# A helical minibinder on ATP phosphoribosyltransferase

The binder covers a face of ATP phosphoribosyltransferase, from Gammaproteobacteria, formed by beta strands and bordered by loops and helices. Two helices of the 68-residue minibinder lie across this surface.

Target sequence: MIKKIVSRINSVIEASDSKYIMFNADSKDIESLVDLLPAAESPTVIPLANKNKVAIHSVCKEEIFWETIEALKFQGASSILVLPIEKLAH

Starting binder: SAELREQLANAKENLKDYKESLAQAEREARENGGDDPEIQATIALLRASISITTRAIRYLERQIAAAS

Predicted structure:
């Protein structure tokens, strides 16, 4: 009972702090780009029609600063979006 | 608000790319017998990505409207 209540509270806290990031990249750059993401949880790699390209979606449990955005661009990421994850729920 | 409009443009471009990729993956599934689990996983990921990106577009449009 108590563990269930604590787990529920922790889920709300994590959701309120988390960011959803999405961007496109060359498939060869996946590992280097994922390494730049702060506190990323299980990044999702999505194949695109161009076989050399992927989309990368990730939940990051920390704030994503402009320096991180610029580093992602330098490593080849494009079409970068960062959104509060609670605004994408439901 | 230039930042919000840039994000909206990026989201719309991403949505277009996902829809094109989904159409191609669905065609490949039909041409290859439909049973390849990698193609089916790709289709599922693309459908989820379209759903998330559609929600992102709605959010960004609301933010732009609120700022005007």
């Amino acid at each position: 009972m108590i563990k269930k209540i604590v787990s529920r509270i922790n889920s709300v806290i994590e959701a309120s702090d988390s960011k959803y990031i999405m961007f496109n990249a060359d498939s060869k750059d996946i590992e280097s780009l994922v390494d730049l993401l702060p506190a990323a949880e299980s990044p999702t790699v999505i194949p695109l029609a161009n076989k050399n390209k992927v989309a990368i979606h990730s939940v990051c449990k920390e704030e994503i600063f402009w320096e991180t955005i610029e580093a992602l661009k330098f490593q080849g990421a494009s079409s970068i979006l960062v959104l509060p994850i609670e605004k994408l729920a439901h | 608000s230039a930042e919000l409009r840039e994000q909206l443009a990026n989201a719309k471009e991403n949505l277009k790319d996902y829809k094109e990729s989904l159409a191609q993956a669905e065609r490949e599934a039909r041409e290859n017998g439909g049973d390849d689990p990698e193609i089916q996983a790709t289709i599922a990921l693309l459908r989820a990505s379209i759903s998330i990106t559609t929600r992102a577009i709605r959010y960004l449009e609301r933010q732009i409207a609120a700022a005007s």

All structures and binding outcomes here are computed, and none is measured. Each design modifies the best binder so far, called the working design. Residues belong to the binder unless marked as the target's.

## Gln7Ile, Leu45Met and Tyr59Glu

Together, Gln7Ile, Leu45Met and Tyr59Glu appear to impair predicted binding severely. Glu59 gives up the tyrosine's contacts with target Leu83, Pro84 and Lys87, and Ile7 only grazes target Leu81, while Met45 still meets target Ile46. Replacing a ring with a charge beside nonpolar residues is a plausible cause, though it is not isolated.

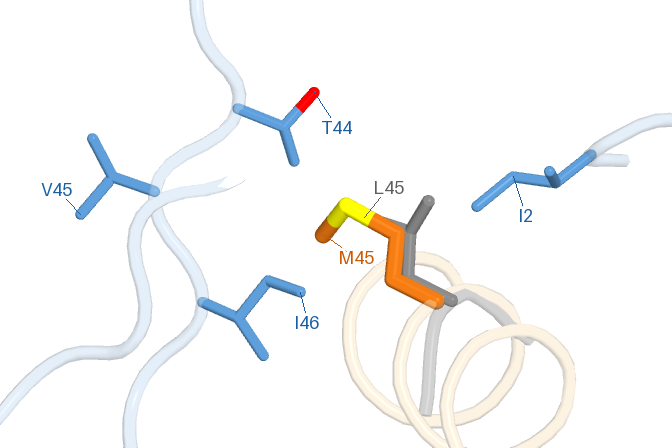
Leu45Met near target Thr44 and Ile46, with the old binder overlaid on the new pose, the old side chain gray, the new orange and target residues blue. In every panel, a dashed line is a polar contact in that particular model; some don't hold up in repeat predictions, and the text doesn't count them.

## Ala11Leu, Leu45Val and Arg55Val

One would expect the Ala11Leu, Leu45Val and Arg55Val variant to bind far more weakly than the working design. Beforehand, Ala11 rests on target Leu81, Leu45 on target Ile46, and Arg55 on target Leu88 and His90. The variant cannot be placed reliably, so its contacts are unknown.

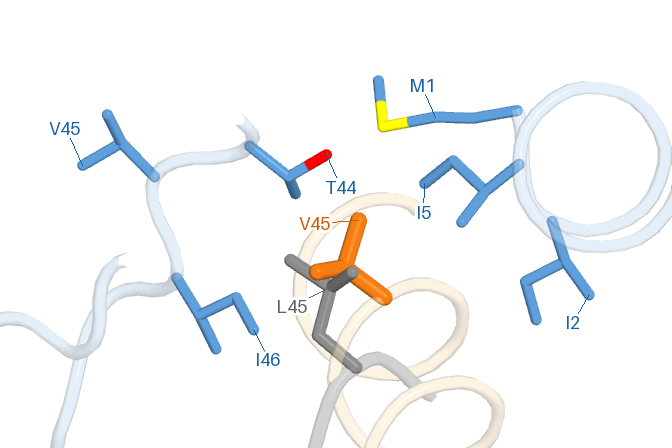
Leu45Val near target Thr44, Val45 and Ile46.

## Leu45Val

For Leu45Val alone, the prediction is poorer binding. Both side chains meet target Ile46 from the second helix, so no lost contact explains the result. Valine's shorter reach and lower helix propensity may matter.

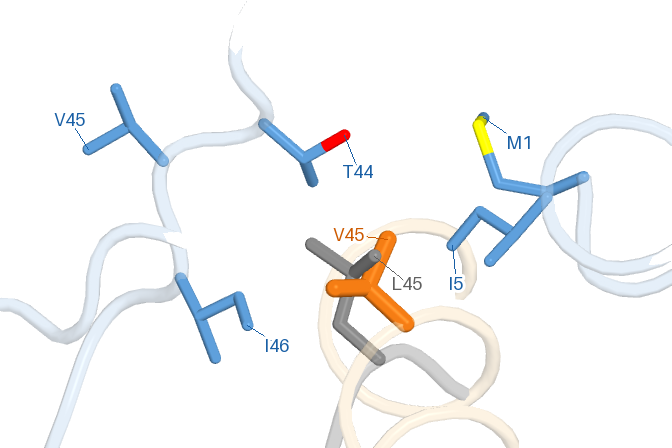
Leu45Val with target Met1, Thr44 and Ile46.

## Glu13Ala, Asn14Leu and Thr54Glu

With Glu13Ala, Asn14Leu and Thr54Glu, predicted affinity improves. Position 14, in the first helix, trades a hydrogen bond to the backbone of target Ser79 for packing against target Met22, Phe23, Ser79 and Leu81. Ala13 merely brushes target Ser79, and position 54 has no stable contact either way. Covering this largely nonpolar patch is the likeliest benefit, but the substitutions are judged together, and all three are carried forward.

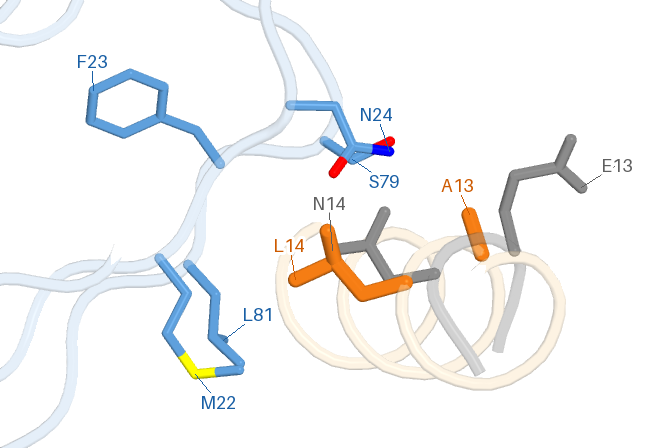
Asn14Leu and Glu13Ala near target Met22, Phe23, Ser79 and Leu81.

## Ala13Asp, Leu14Arg and Ala41Ile

In the working design, Ala13Asp, Leu14Arg and Ala41Ile seem unfavorable to modelled binding. Arg14 retains much of leucine's packing and hydrogen bonds to target Asn24 and the backbone of target Ser79, while positions 13 and 41 lose faint contacts. The new bonds may not repay the cost of stripping water from a charge.

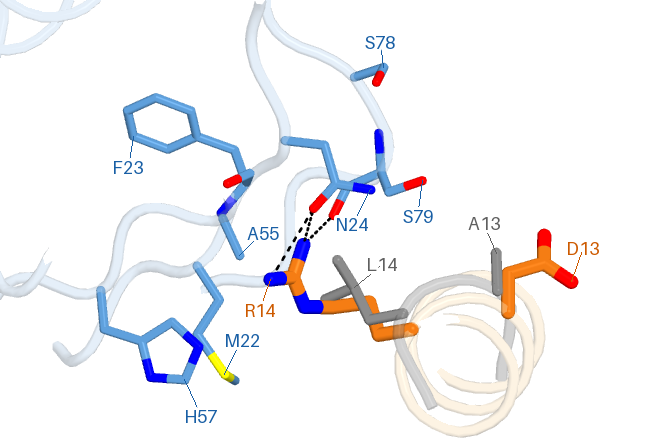
Leu14Arg and Ala13Asp near target Met22, Asn24 and Ser79.

## Glu3Trp

The Glu3Trp variant is predicted to be a better binder than the working design. Glutamate has no lasting contact, whereas the indole lightly touches target Trp66 and Ile69. Elsewhere, Gln7 gains a hydrogen bond to the backbone of target Ile80, Leu45 reaches target Thr44, and Ile52 reaches target Met22. The benefit may therefore include better seating of both helices. Trp3 is kept.

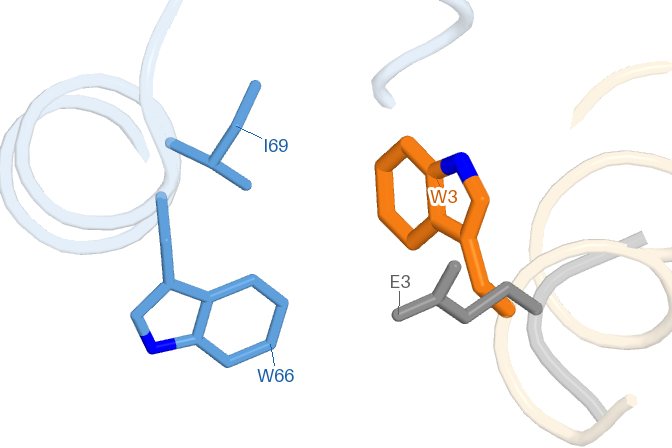
Glu3Trp beside target Trp66 and Ile69.

## Thr42Asp, Leu45Tyr and Ala56Gly

Thr42Asp, Leu45Tyr and Ala56Gly appear to leave predicted binding about the same. Asp42 stays against target Pro47, Tyr45 adds contact with target Met1, and Gly56 loosens contact with target Leu83. Gains and losses may cancel, and the working design is unchanged.

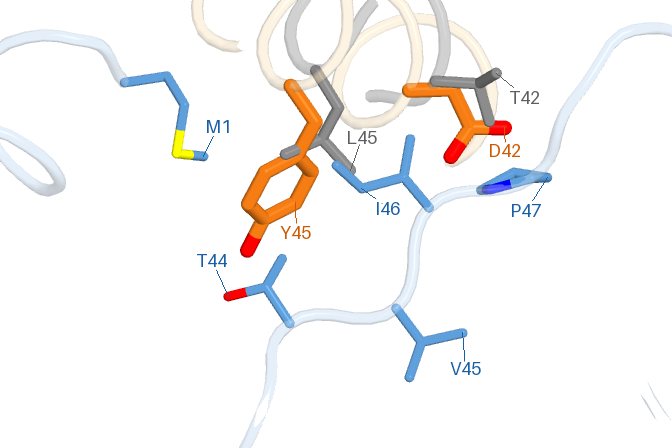
Leu45Tyr and Thr42Asp near target Met1, Ile46 and Pro47.

## Asp17Tyr, Ser21Asp and Tyr59Phe

One would expect much weaker binding with Asp17Tyr, Ser21Asp and Tyr59Phe. Position 17 loses its hydrogen bond to target Asn24, and Thr42 leaves target Pro47. Asp21 and Phe59 preserve their predecessors' contacts, although a carboxylate against target Leu48 and Ala49 could carry its own penalty.

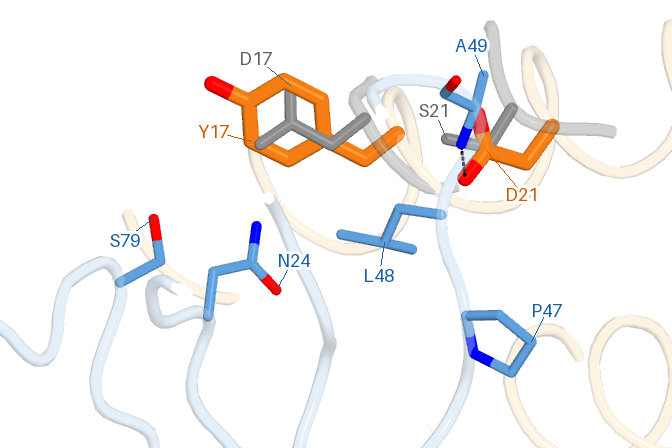
Ser21Asp and Asp17Tyr near target Asn24, Leu48 and Ala49.

## Ala11Gly, Gln24Phe and Ser49Lys

The computed result of Ala11Gly, Gln24Phe and Ser49Lys is far poorer binding. Without a methyl group, Gly11 scarcely reaches target Leu81. Phe24 remains on target Ala49, and Lys49 gains a hydrogen bond to target Tyr20, but Tyr18 and Ile52 both lose target Met22. Glycine may loosen the helix, or the long lysine may displace its neighbors.

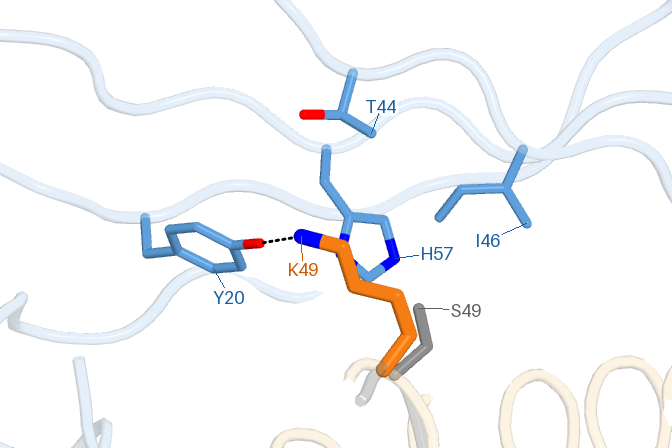
Ser49Lys among target Tyr20, Ile46 and His57.

## Ala11Leu

With Ala11Leu alone, predicted affinity falls sharply. Alanine sits directly against target Leu81, and the leucine variant has no dependable bound arrangement. The helix probably lies too close to the target here to admit the larger side chain.

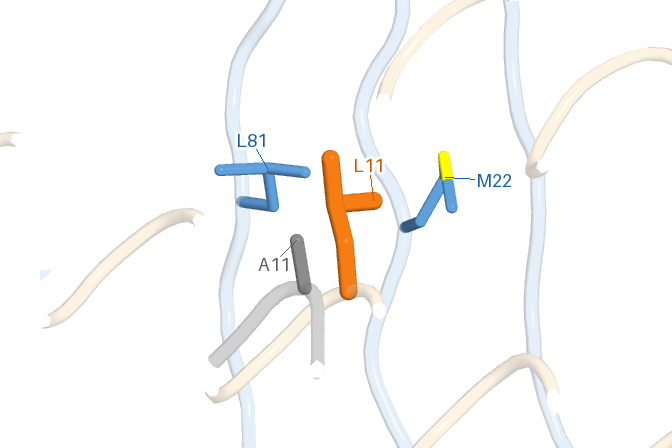
Ala11Leu near target Met22 and Leu81.

## Gln7Ala, Tyr18Ile and Glu20Ala

Gln7Ala, Tyr18Ile and Glu20Ala seem strongly unfavorable to modelled binding. The variant's placement is uncertain, so only the old contacts offer clues. Gln7 hydrogen bonds to the target backbone at Ile80 and Val82, while Tyr18 covers target Met22, Leu48 and Ala55 and bonds to target His57. Neither replacement side chain can form hydrogen bonds. Glu20 has only a marginal contact to lose.

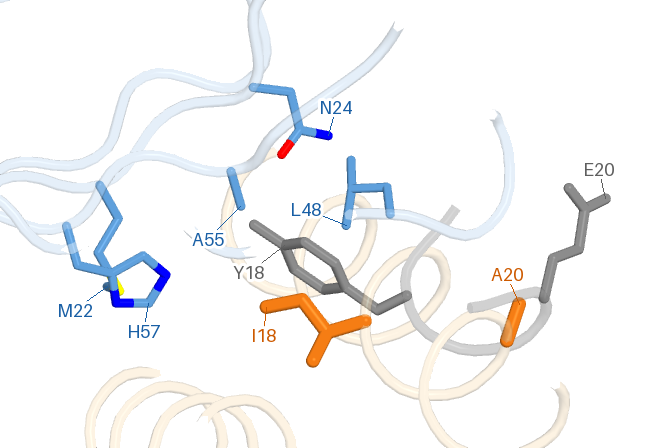
Tyr18Ile and Glu20Ala with target Met22, Leu48 and His57.

## Leu14Phe

The Leu14Phe variant is predicted to be a worse binder than the working design. The ring reaches target Asn24 and Ala55 but leaves target Leu81. Gln7 and Asn10 lose contacts with target Ile80, and Glu6 loses its salt bridge to target Lys73, suggesting that the extra bulk shifts the first helix.

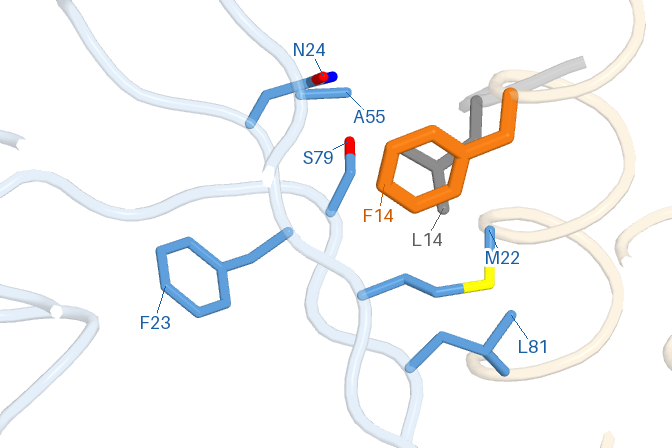
Leu14Phe among target Met22, Asn24, Ala55 and Leu81.

## Leu14Lys, Gln24Lys and Ile52Asp

Leu14Lys, Gln24Lys and Ile52Asp appear to impair predicted binding greatly. Both lysines gain hydrogen bonds, but Lys14 loses target Phe23. Asp52 abandons target Met22 and only skims target Tyr20 and Leu88. Charges seem poorly suited to the patches that leucine and isoleucine cover.

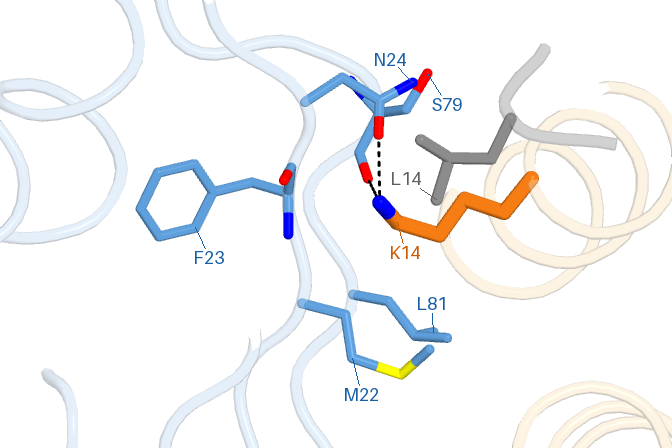
Leu14Lys near target Phe23, Asn24 and Ser79.

## Gln7Tyr, Leu45Met and Tyr59Trp

One would expect Gln7Tyr, Leu45Met and Tyr59Trp to weaken binding. Tyr7 lies against target Leu81 and Val82 but lacks glutamine's hydrogen bonds to the backbone. Met45 loses target Thr44, Trp59 loses target Pro84, and Ala11 parts from target Leu81. The larger rings may fit less closely.

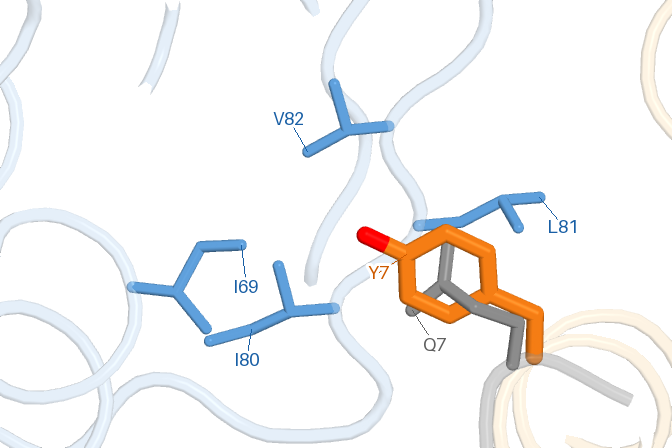
Gln7Tyr beside target Ile80, Leu81 and Val82.

## Arg5His, Glu20Ile and Ala48Arg

For Arg5His, Glu20Ile and Ala48Arg, the prediction is improved binding. The contacts do not explain it: positions 5 and 48 have no persistent partner on the target, and Ile20, like glutamate, only grazes target Ala49. All three join the working design.

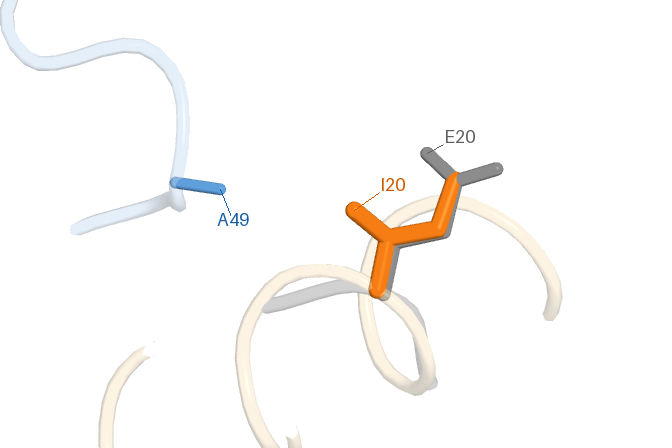
Glu20Ile near target Ala49.

## Ala11Leu in the updated working design

When Ala11Leu enters this background, predicted affinity again drops steeply. Alanine's contact with target Leu81 gives way to a complex that cannot be modelled reliably, which supports the idea of a size limit.

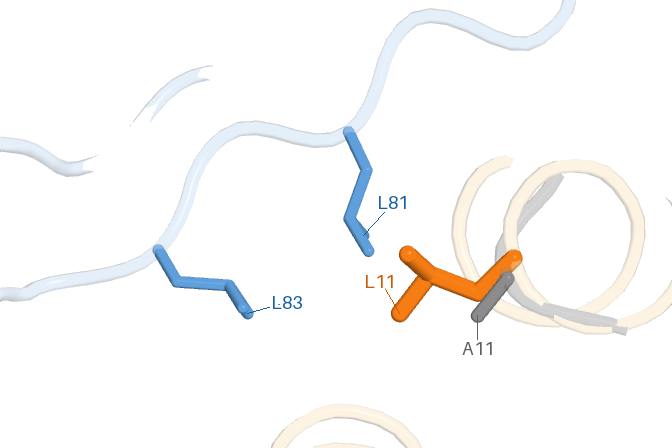
Ala11Leu near target Leu81 and Leu83, with the variant overlaid on the earlier design's pose.

## Asp17Asn, Tyr18Phe and Tyr59Met

Asp17Asn, Tyr18Phe and Tyr59Met seem unfavorable to computed binding. Asn17 loses the hydrogen bond to target Asn24. Phe18 retains the ring's packing but has no hydroxyl for target His57, and Met59 keeps only target Lys87. Any of these losses could contribute, and the substitutions are not kept.

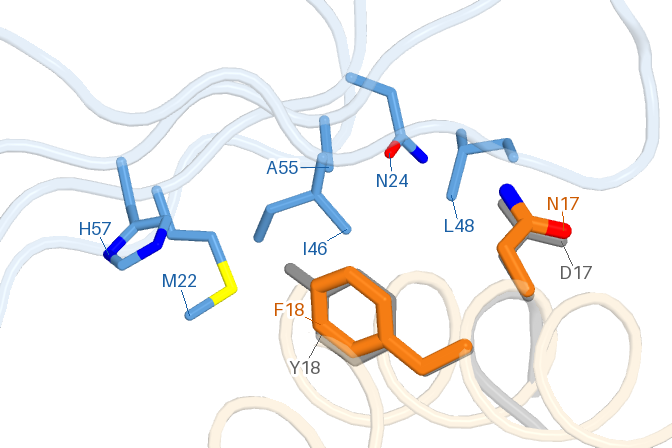
Tyr18Phe and Asp17Asn near target Asn24, Leu48 and His57.

## The resulting binder

The best design carries Glu3Trp, Arg5His, Glu13Ala, Asn14Leu, Glu20Ile, Ala48Arg and Thr54Glu. It is predicted to bind far better than the starting binder, and its interface is modelled with confidence.

Final binder: SAWLHEQLANAKALLKDYKISLAQAEREARENGGDDPEIQATIALLRRSISITERAIRYLERQIAAAS

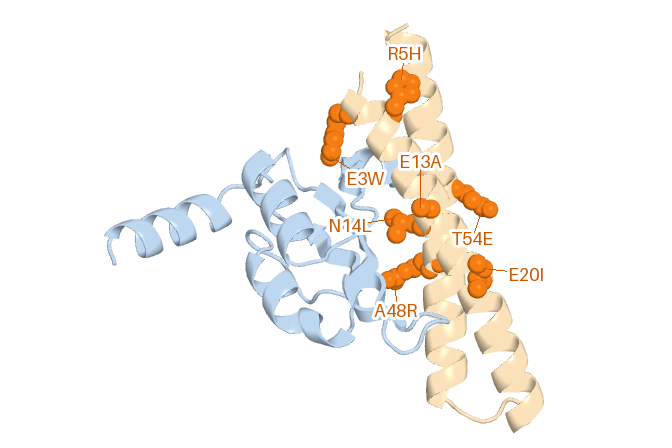
The whole complex, with the target pale blue, the binder pale orange and side chains that differ from the start as orange spheres.

## What the target asks of a binder

On the first helix, the predictions favor nonpolar side chains matched to the available space: tryptophan at 3 beside target Trp66, alanine at 11 against target Leu81, and leucine at 14 over target Met22 and Phe23. On the second helix, they prefer leucine to valine at 45, over target Ile46. Each of these preferences has support from a single substitution.

Evidence from combined substitutions is less certain. It favors keeping the hydrogen bonds of Gln7 to the target backbone, Asp17 to target Asn24 and Tyr18 to target His57. It also favors nonpolar Ile52 against target Tyr20 and Met22, and the Tyr59 ring on target Leu83 and Pro84.

The predictions argue against extra bulk at 11 and 14 and, more tentatively, against glycine at 11 or charge at 14, 21 and 52. On this surface, new hydrogen bonds do not appear to make up for disturbing a close nonpolar fit.